The target is a bacterial thioesterase domain-containing protein, and the sequence used here may represent just one domain of it.

Target sequence: MTTEPVALTVDTINAVVQSSFPGSSHICHEIGDNYAVTRLEVDDAHIRPGGYVSGPTQFGAADAALWYACFAALGRIEQMALTSELSIRFLRPAIGKVVWARADVDIMTRRSIVGTVQVWMDDDLDRITATAQGTYAIPLAK

The binder is a nanobody, numbered sequentially along its chain rather than by an antibody scheme.

Starting nanobody: DVQLQASGGGSVQAGGSLRLSCVASQNNISKLRMGWYRQVPGSQRERVALIFTGLTTYAGSVEGRFTISRDNAKNSIYLQMNNLKPEDSAVYYCRAFRGKDYWGQGTQVTVSS

Backbone model:
Amino acid sequence: MTTEPVALTVDTINAVVQSSFPGSSHICHEIGDNYAVTRLEVDDAHIRPGGYVSGPTQFGAADAALWYACFAALGRIEQMALTSELSIRFLRPAIGKVVWARADVDIMTRRSIVGTVQVWMDDDLDRITATAQGTYAIPLAK
Amino acid sequence: DVQLQASGGGSVQAGGSLRLSCVASQNNISKLRMGWYRQVPGSQRERVALIFTGLTTYAGSVEGRFTISRDNAKNSIYLQMNNLKPEDSAVYYCRAFRGKDYWGQGTQVTVSS
Repeated sequence: MTTEPVALTVDTINAVVQSSFPGSSHICHEIGDNYAVTRLEVDDAHIRPGGYVSGPTQFGAADAALWYACFAALGRIEQMALTSELSIRFLRPAIGKVVWARADVDIMTRRSIVGTVQVWMDDDLDRITATAQGTYAIPLAK
Repeated sequence: DVQLQASGGGSVQAGGSLRLSCVASQNNISKLRMGWYRQVPGSQRERVALIFTGLTTYAGSVEGRFTISRDNAKNSIYLQMNNLKPEDSAVYYCRAFRGKDYWGQGTQVTVSS
């Protein structure tokens, strides 16, 4: 086999993530034009007292979604794209079995990608539980 | 602002079908949370179906009979309504949400026994 680039799909992203981060729970569910959607099945480790999905769990969903959205914007998987900054605002309690996040790339420069993220629970498609904005640093091209 | 135009309402006998359409004034509607609501006079609007990304959700009373879909190229969402019942008679409104709600003008659906 020649050194062909890995095709950019949901399946190839998830295969790379499982190989590089065994046990990662944040699944790339969808990838599109400058956006990505993540899915996380909630378990006891994600729940805080009171039955709510924890802030760190929602933060992780937003971070993963923005990372995958970077791949969409670049047109390739780039494992060395690293979070430079991510700010999250929790808007309402997160209750449910599945955490969703959608990240959209707002701007891409030579060295960075800036995007926004919406977080929501289950099939509650008309409410978000958190919003985030962040920047990923993109390694220099060779 | 997002402007929404809904169409496709009408009168039909019970068991029949209708297809509603909603055209948005802005491109890239995949970023919008969109859906259909309905209202009977004297009642509040109730959610019928929502679509966001590749995900959909339905009110229990219409699940299995109604299908929401999106065509990004036409900046449109649709509601295919099958096996219509008199209880489905209402004004149907298209909704989009992006930090704030945007509503289309309603389209009347009337299902006769």

The site comprises a set of target strands, which carry E30, V37, W100, R102, Q118 and W120, and a loop running from D123 to I128. The starting nanobody meets it with CDR1, CDR2 and the framework residue Y37. All structures and binding outcomes below are computed predictions, and none is an experimental measurement. Each round makes one swap in the running best, initially the starting nanobody.

## Round 1: position 52

The variant with F to G at position 52 is expected to bind far more weakly than the running best. In CDR2, F52 lies against the target's R102 and W120, where its ring offers a flat surface to both the arginine and the indole. With glycine, no reliable bound arrangement emerges, probably because that surface is gone.

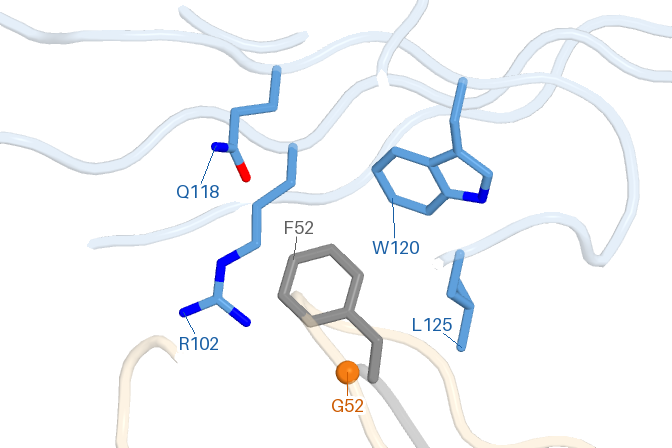
F to G at position 52 near target R102, Q118, W120 and L125, with the old side chain gray, the new one orange and target residues blue. Only one of the repeated predictions is pictured each time, with dashes for its possible hydrogen bonds; the discussion ignores those that don't recur across predictions.

## Round 2: position 55

Applied to the running best, L to F at position 55 is predicted to disfavor binding. Either side chain at this CDR2 position rests on the target's W100, W120 and L125. Elsewhere, binder S30 gains a hydrogen bond to target R102, while binder T57 loses its bond to target D123. The rigid, bulkier ring may fit the patch only by displacing its neighbors.

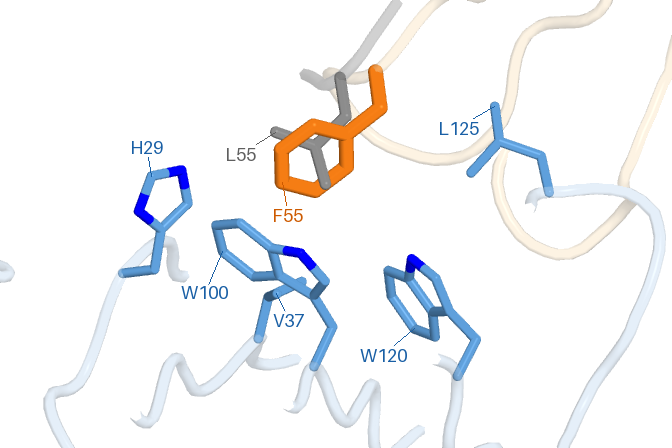
L to F at position 55, with target W100, W120 and L125.

## Round 3: position 100

After K to E at position 100, the predicted affinity for the target is about the same. Neither residue at this CDR3 position touches the target consistently, which may explain why reversing the charge matters little. Binder R98 gains a salt bridge to target D104 and a hydrogen bond to T116, while binder L55 loses contact with target W120. The swap is not kept.

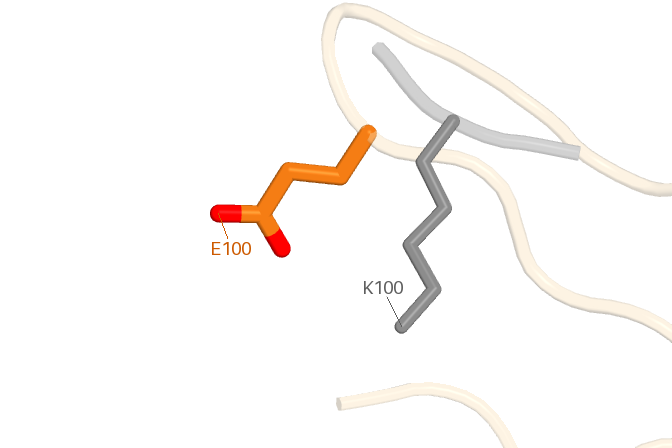
K to E at position 100, with no target residue near enough to draw.

## Round 4: position 57

In our computational screen, T to I at position 57 is predicted to weaken binding. T57, in CDR2, hydrogen-bonds to target D123 and sits against both D123 and L125. Isoleucine retains only the packing against D123. The likely cost is the hydroxyl, whose loss leaves a carboxylate facing a nonpolar group.

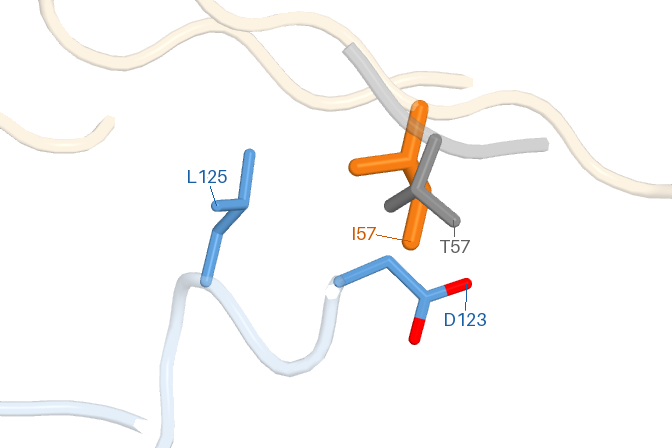
T to I at position 57, with target D123 and L125.

## Round 5: position 54

Relative to the running best, G to S at position 54 strengthens the modelled association with the target. The glycine, in CDR2, reaches target E30 through a backbone hydrogen bond. Serine preserves this and also bonds to E30 through its side chain. A small hydroxyl donor suits an acidic partner and plausibly accounts for the gain. The S54 variant becomes the running best.

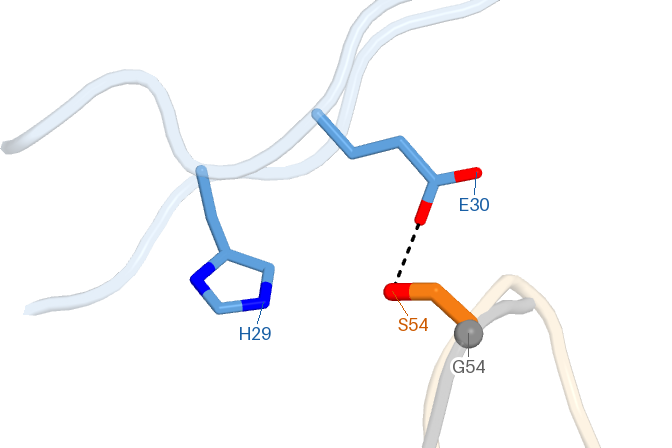
G to S at position 54, with target H29 and E30.

## Round 6: position 53

The variant with T to W at position 53 is expected to bind much more weakly than the running best. T53 of CDR2 now nestles against the target's V37 and R102. The tryptophan variant cannot be placed on the target with confidence, which suggests that the space is too small for an indole.

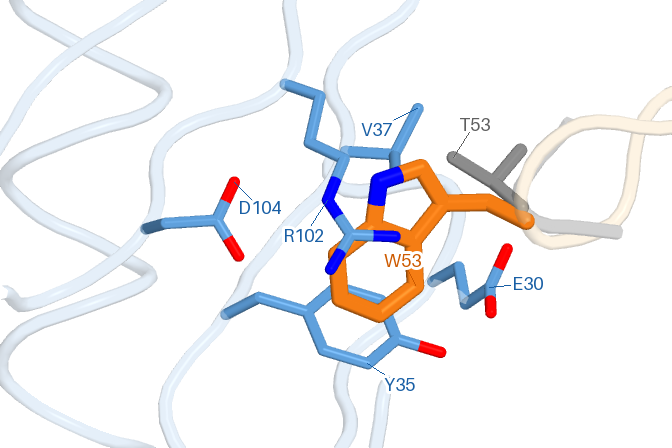
T to W at position 53, laid onto the earlier design's pose, with target E30, Y35, V37 and R102.

## Round 7: position 30

Applied to the running best, S to N at position 30 is predicted to be roughly binding-neutral. This CDR1 residue hydrogen-bonds to target R102 through its backbone, a contact that asparagine makes just as serine does. Serine stays.

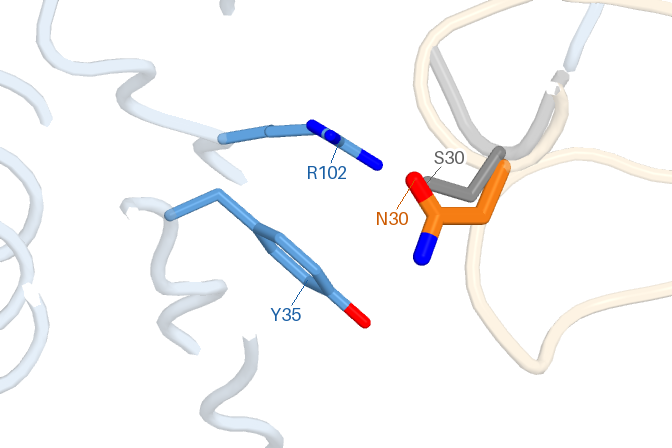
S to N at position 30, with target Y35 and R102.

## Round 8: position 55

After L to M at position 55, the computed affinity is essentially unchanged. Methionine covers the same target residues as leucine: W100, W120 and L125. Taken with round 2, this suggests that the patch accommodates an aliphatic or flexible hydrophobic chain more readily than a phenyl ring. Leucine is retained.

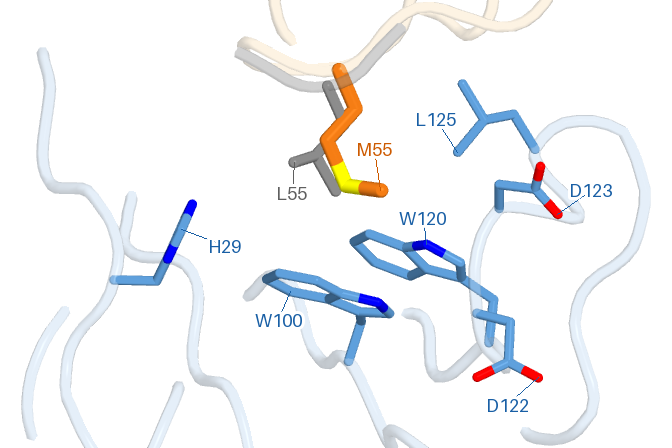
L to M at position 55, with target W100, W120, D123 and L125.

## Round 9: position 52

In our computational screen, F to E at position 52 is predicted to weaken binding sharply. The packing of F52 against target R102 and W120 gives way to a complex with no dependable pose. Although glutamate could in principle pair with R102, a carboxylate is apparently a poor substitute for a ring beside W120.

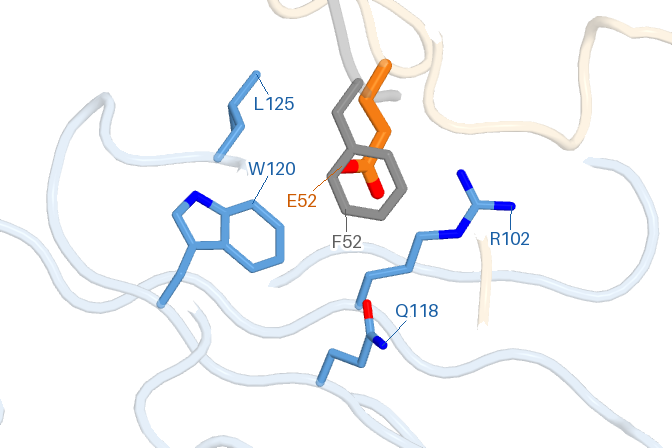
F to E at position 52, with target R102, Q118, W120 and L125.

## Round 10: position 97

Relative to the running best, F to A at position 97 strengthens the predicted association with the target. Neither residue holds a lasting target contact from this CDR3 position, but the interface shifts elsewhere. Binder S30 gains a side-chain hydrogen bond to target R102, and the backbone of binder K31 bonds to target Q118. Binder R33 moves its hydrogen bond from the backbone of target L125 to that of D126, while binder R95 loses a salt bridge to D126.

Removing the bulky ring may let CDR1 settle differently, though such an effect would be indirect. The design carrying S54 and A97 becomes the running best.

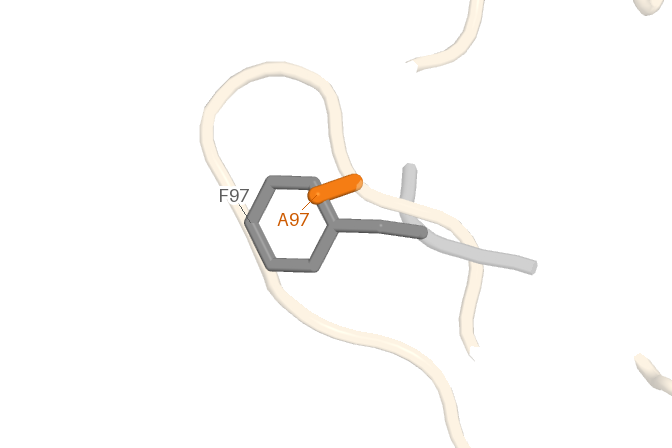
F to A at position 97, with no target residue near enough to draw.

## Round 11: position 99

The variant with G to N at position 99 is expected to bind on par with the running best. This CDR3 position has no persistent contact with the target before or after the swap, so the added amide seems to find no partner. Glycine remains.

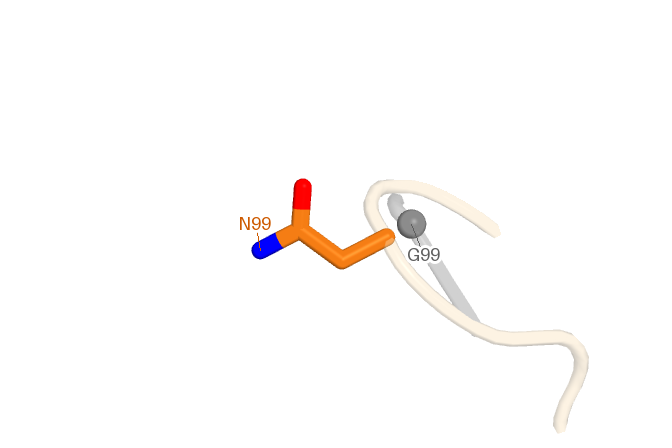
G to N at position 99, with no target residue near enough to draw.

## Round 12: position 30

Applied to the running best, which now includes A97, S to N at position 30 is again predicted to be about binding-neutral. Asparagine keeps the backbone hydrogen bond to target R102 but lacks the side-chain bond that serine now makes. Binder K31 also loses its backbone bond to target Q118. These bonds therefore seem to contribute little, and they may not explain the gain in round 10. The swap is not adopted.

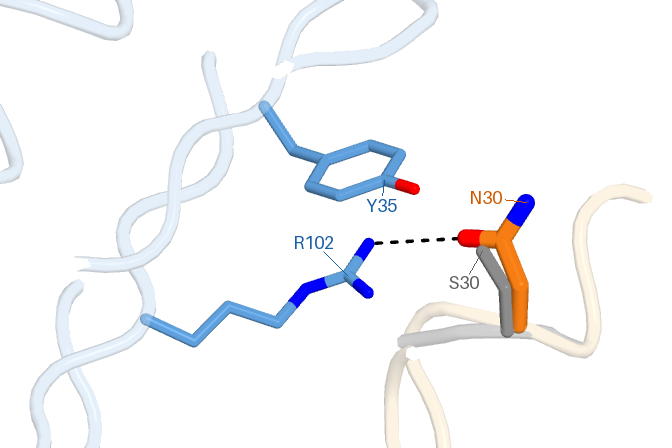
S to N at position 30 in the design carrying A97, with target Y35 and R102.

## Round 13: position 53

After T to K at position 53, the predicted affinity is far lower. Threonine fits against target V37 and R102, whereas the lysine variant yields no trustworthy pose. Its long chain may be too large, and its positive charge could add repulsion from R102.

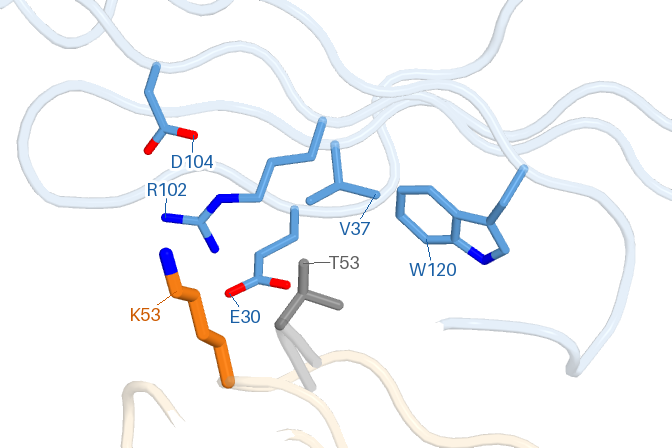
T to K at position 53, with target E30, V37, R102 and D104.

## Round 14: position 52

In our computational screen, F to M at position 52 is predicted to weaken binding greatly. F52 by now touches target L125 as well as R102 and W120, and methionine reaches only W120. Binder T53 gains a hydrogen bond to target E30, but the S30 side chain lets go of target R102 and the K31 backbone of target Q118. Together with the glycine and glutamate results, this implies that the position needs the broad aromatic face, and that hydrophobicity alone is insufficient.

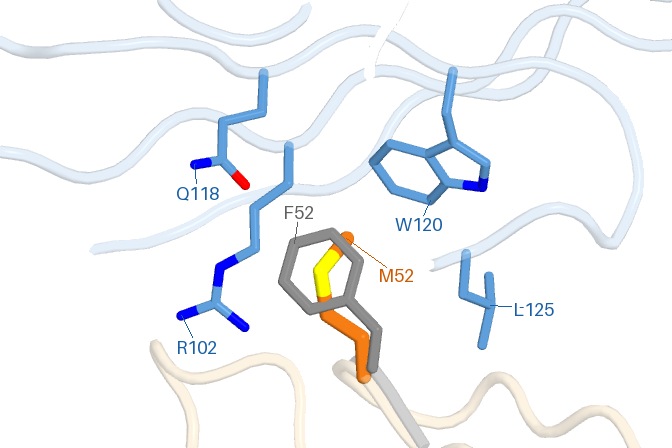
F to M at position 52, with target R102, Q118, W120 and L125.

## Round 15: position 53

Relative to the running best, T to E at position 53 severely weakens the modelled association. The threonine's contacts with target V37 and R102 are replaced by no convincing bound arrangement. Since aromatic, positive and negative replacements all fare similarly, their greater size is the simplest shared explanation.

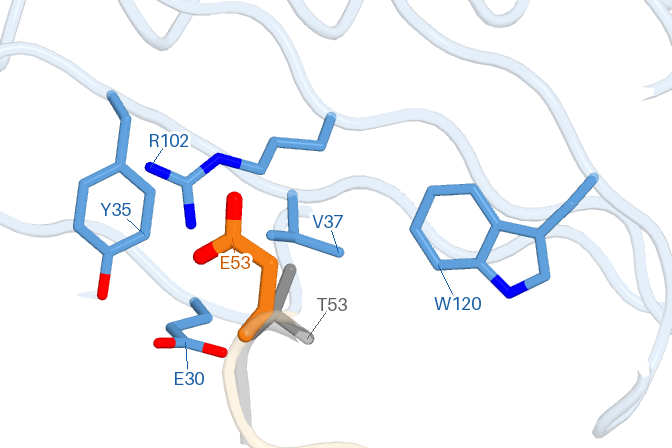
T to E at position 53, laid onto the earlier design's pose, with target E30, V37, R102 and W120.

## Round 16: position 50

The variant with L to Q at position 50 is predicted to show weaker binding than the running best. L50, in CDR2, leans on target L125 and D126, and glutamine trades this packing for a hydrogen bond to D126. Binder R95 regains its salt bridge to D126, binder R33 shifts from the backbone of D126 to that of L125, and binder T57 loses its bond to target D123. The new polar contacts apparently do not repay the loss of nonpolar cover and of the T57 bond.

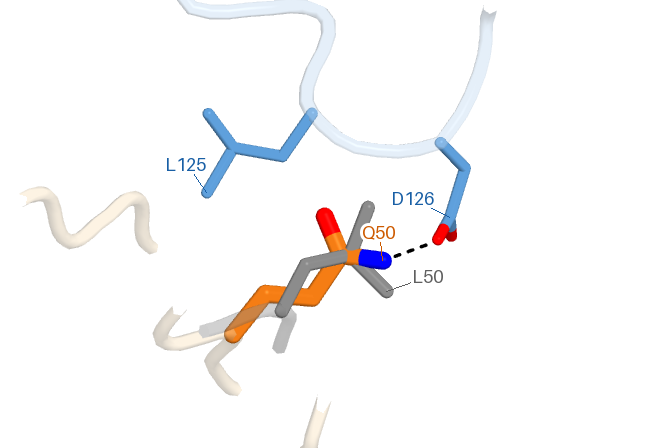
L to Q at position 50, with target L125 and D126.

## Round 17: position 30

Applied to the running best, S to R at position 30 is expected to disfavor binding. Arginine keeps the backbone hydrogen bond to target R102, loses serine's side-chain bond, and extends to touch target D33 and bond to its backbone. Binder K31 gains a salt bridge to target D106. However, the new positive charge lies close to R102. Because neutral asparagine is tolerated without the side-chain bond, repulsion is the more likely cause.

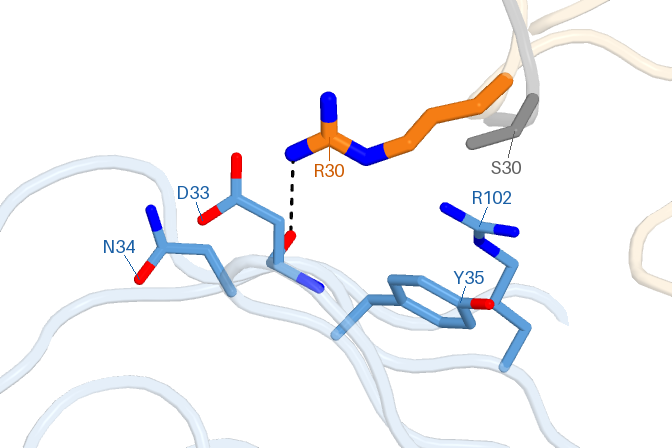
S to R at position 30, with target D33, Y35 and R102.

## Round 18: position 33

After R to K at position 33, the predicted affinity is about the same. R33, in CDR1, hydrogen-bonds to target Q118 and the backbone of D126 and touches I128. Lysine keeps the Q118 bond and turns to L125, packing against it and bonding to its backbone. Binder R95 regains its salt bridge to target D126, while side-chain or backbone bonds are lost from binder S30 to R102, K31 to Q118 and Y37 to D126. Either long, basic donor appears to serve, and arginine stays.

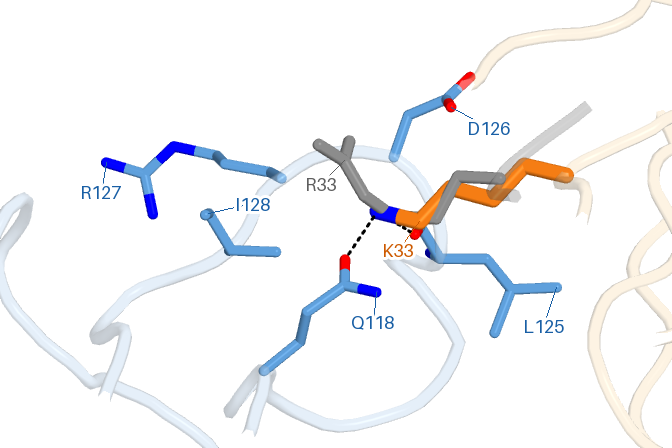
R to K at position 33, with target Q118, L125, D126 and I128.

## The resulting design

The best design overall is that of round 10, which combines G to S at position 54 with F to A at position 97. It is predicted to bind far better than the starting nanobody, with moderate confidence in the modelled interface.

Final nanobody: DVQLQASGGGSVQAGGSLRLSCVASQNNISKLRMGWYRQVPGSQRERVALIFTSLTTYAGSVEGRFTISRDNAKNSIYLQMNNLKPEDSAVYYCRAARGKDYWGQGTQVTVSS

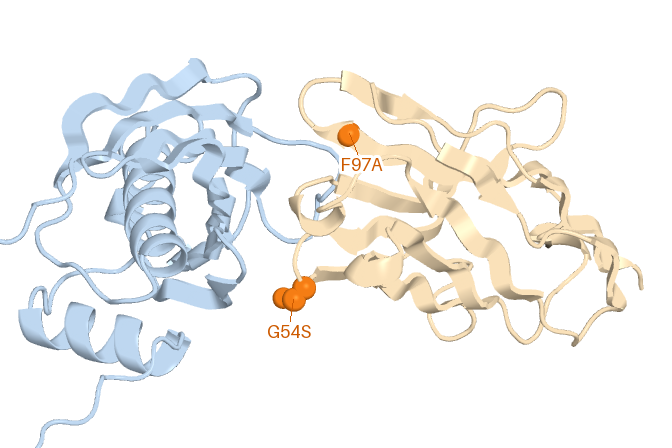
The whole final complex, with the target pale blue, the binder pale orange and the side chains that differ from the start as orange spheres.

## What the target wants from a binder

The predictions favor an interface carried by CDR2. Its most sensitive positions are 52, where an aromatic ring spans the target's R102, W120 and L125, and 53, where a compact threonine fits against V37 and R102. Leucine at 50 and leucine or methionine at 55 cover the nonpolar surface around target L125. Hydroxyls at 54 and 57 suit the target's E30 and D123, respectively.

In CDR1, the predictions favor a small, neutral polar residue at 30 and arginine or lysine at 33 to reach target Q118. In CDR3, alanine is preferred to phenylalanine at 97, while 99 and 100 tolerate the swaps tried.

The changes to avoid are removing the ring at 52, enlarging 53, putting a phenyl ring at 55, making 50 polar, dropping the hydroxyl at 57 and bringing a positive charge beside target R102. Added hydrogen bonds or salt bridges do not reliably improve predicted binding when they come with lost packing or a nearby like charge.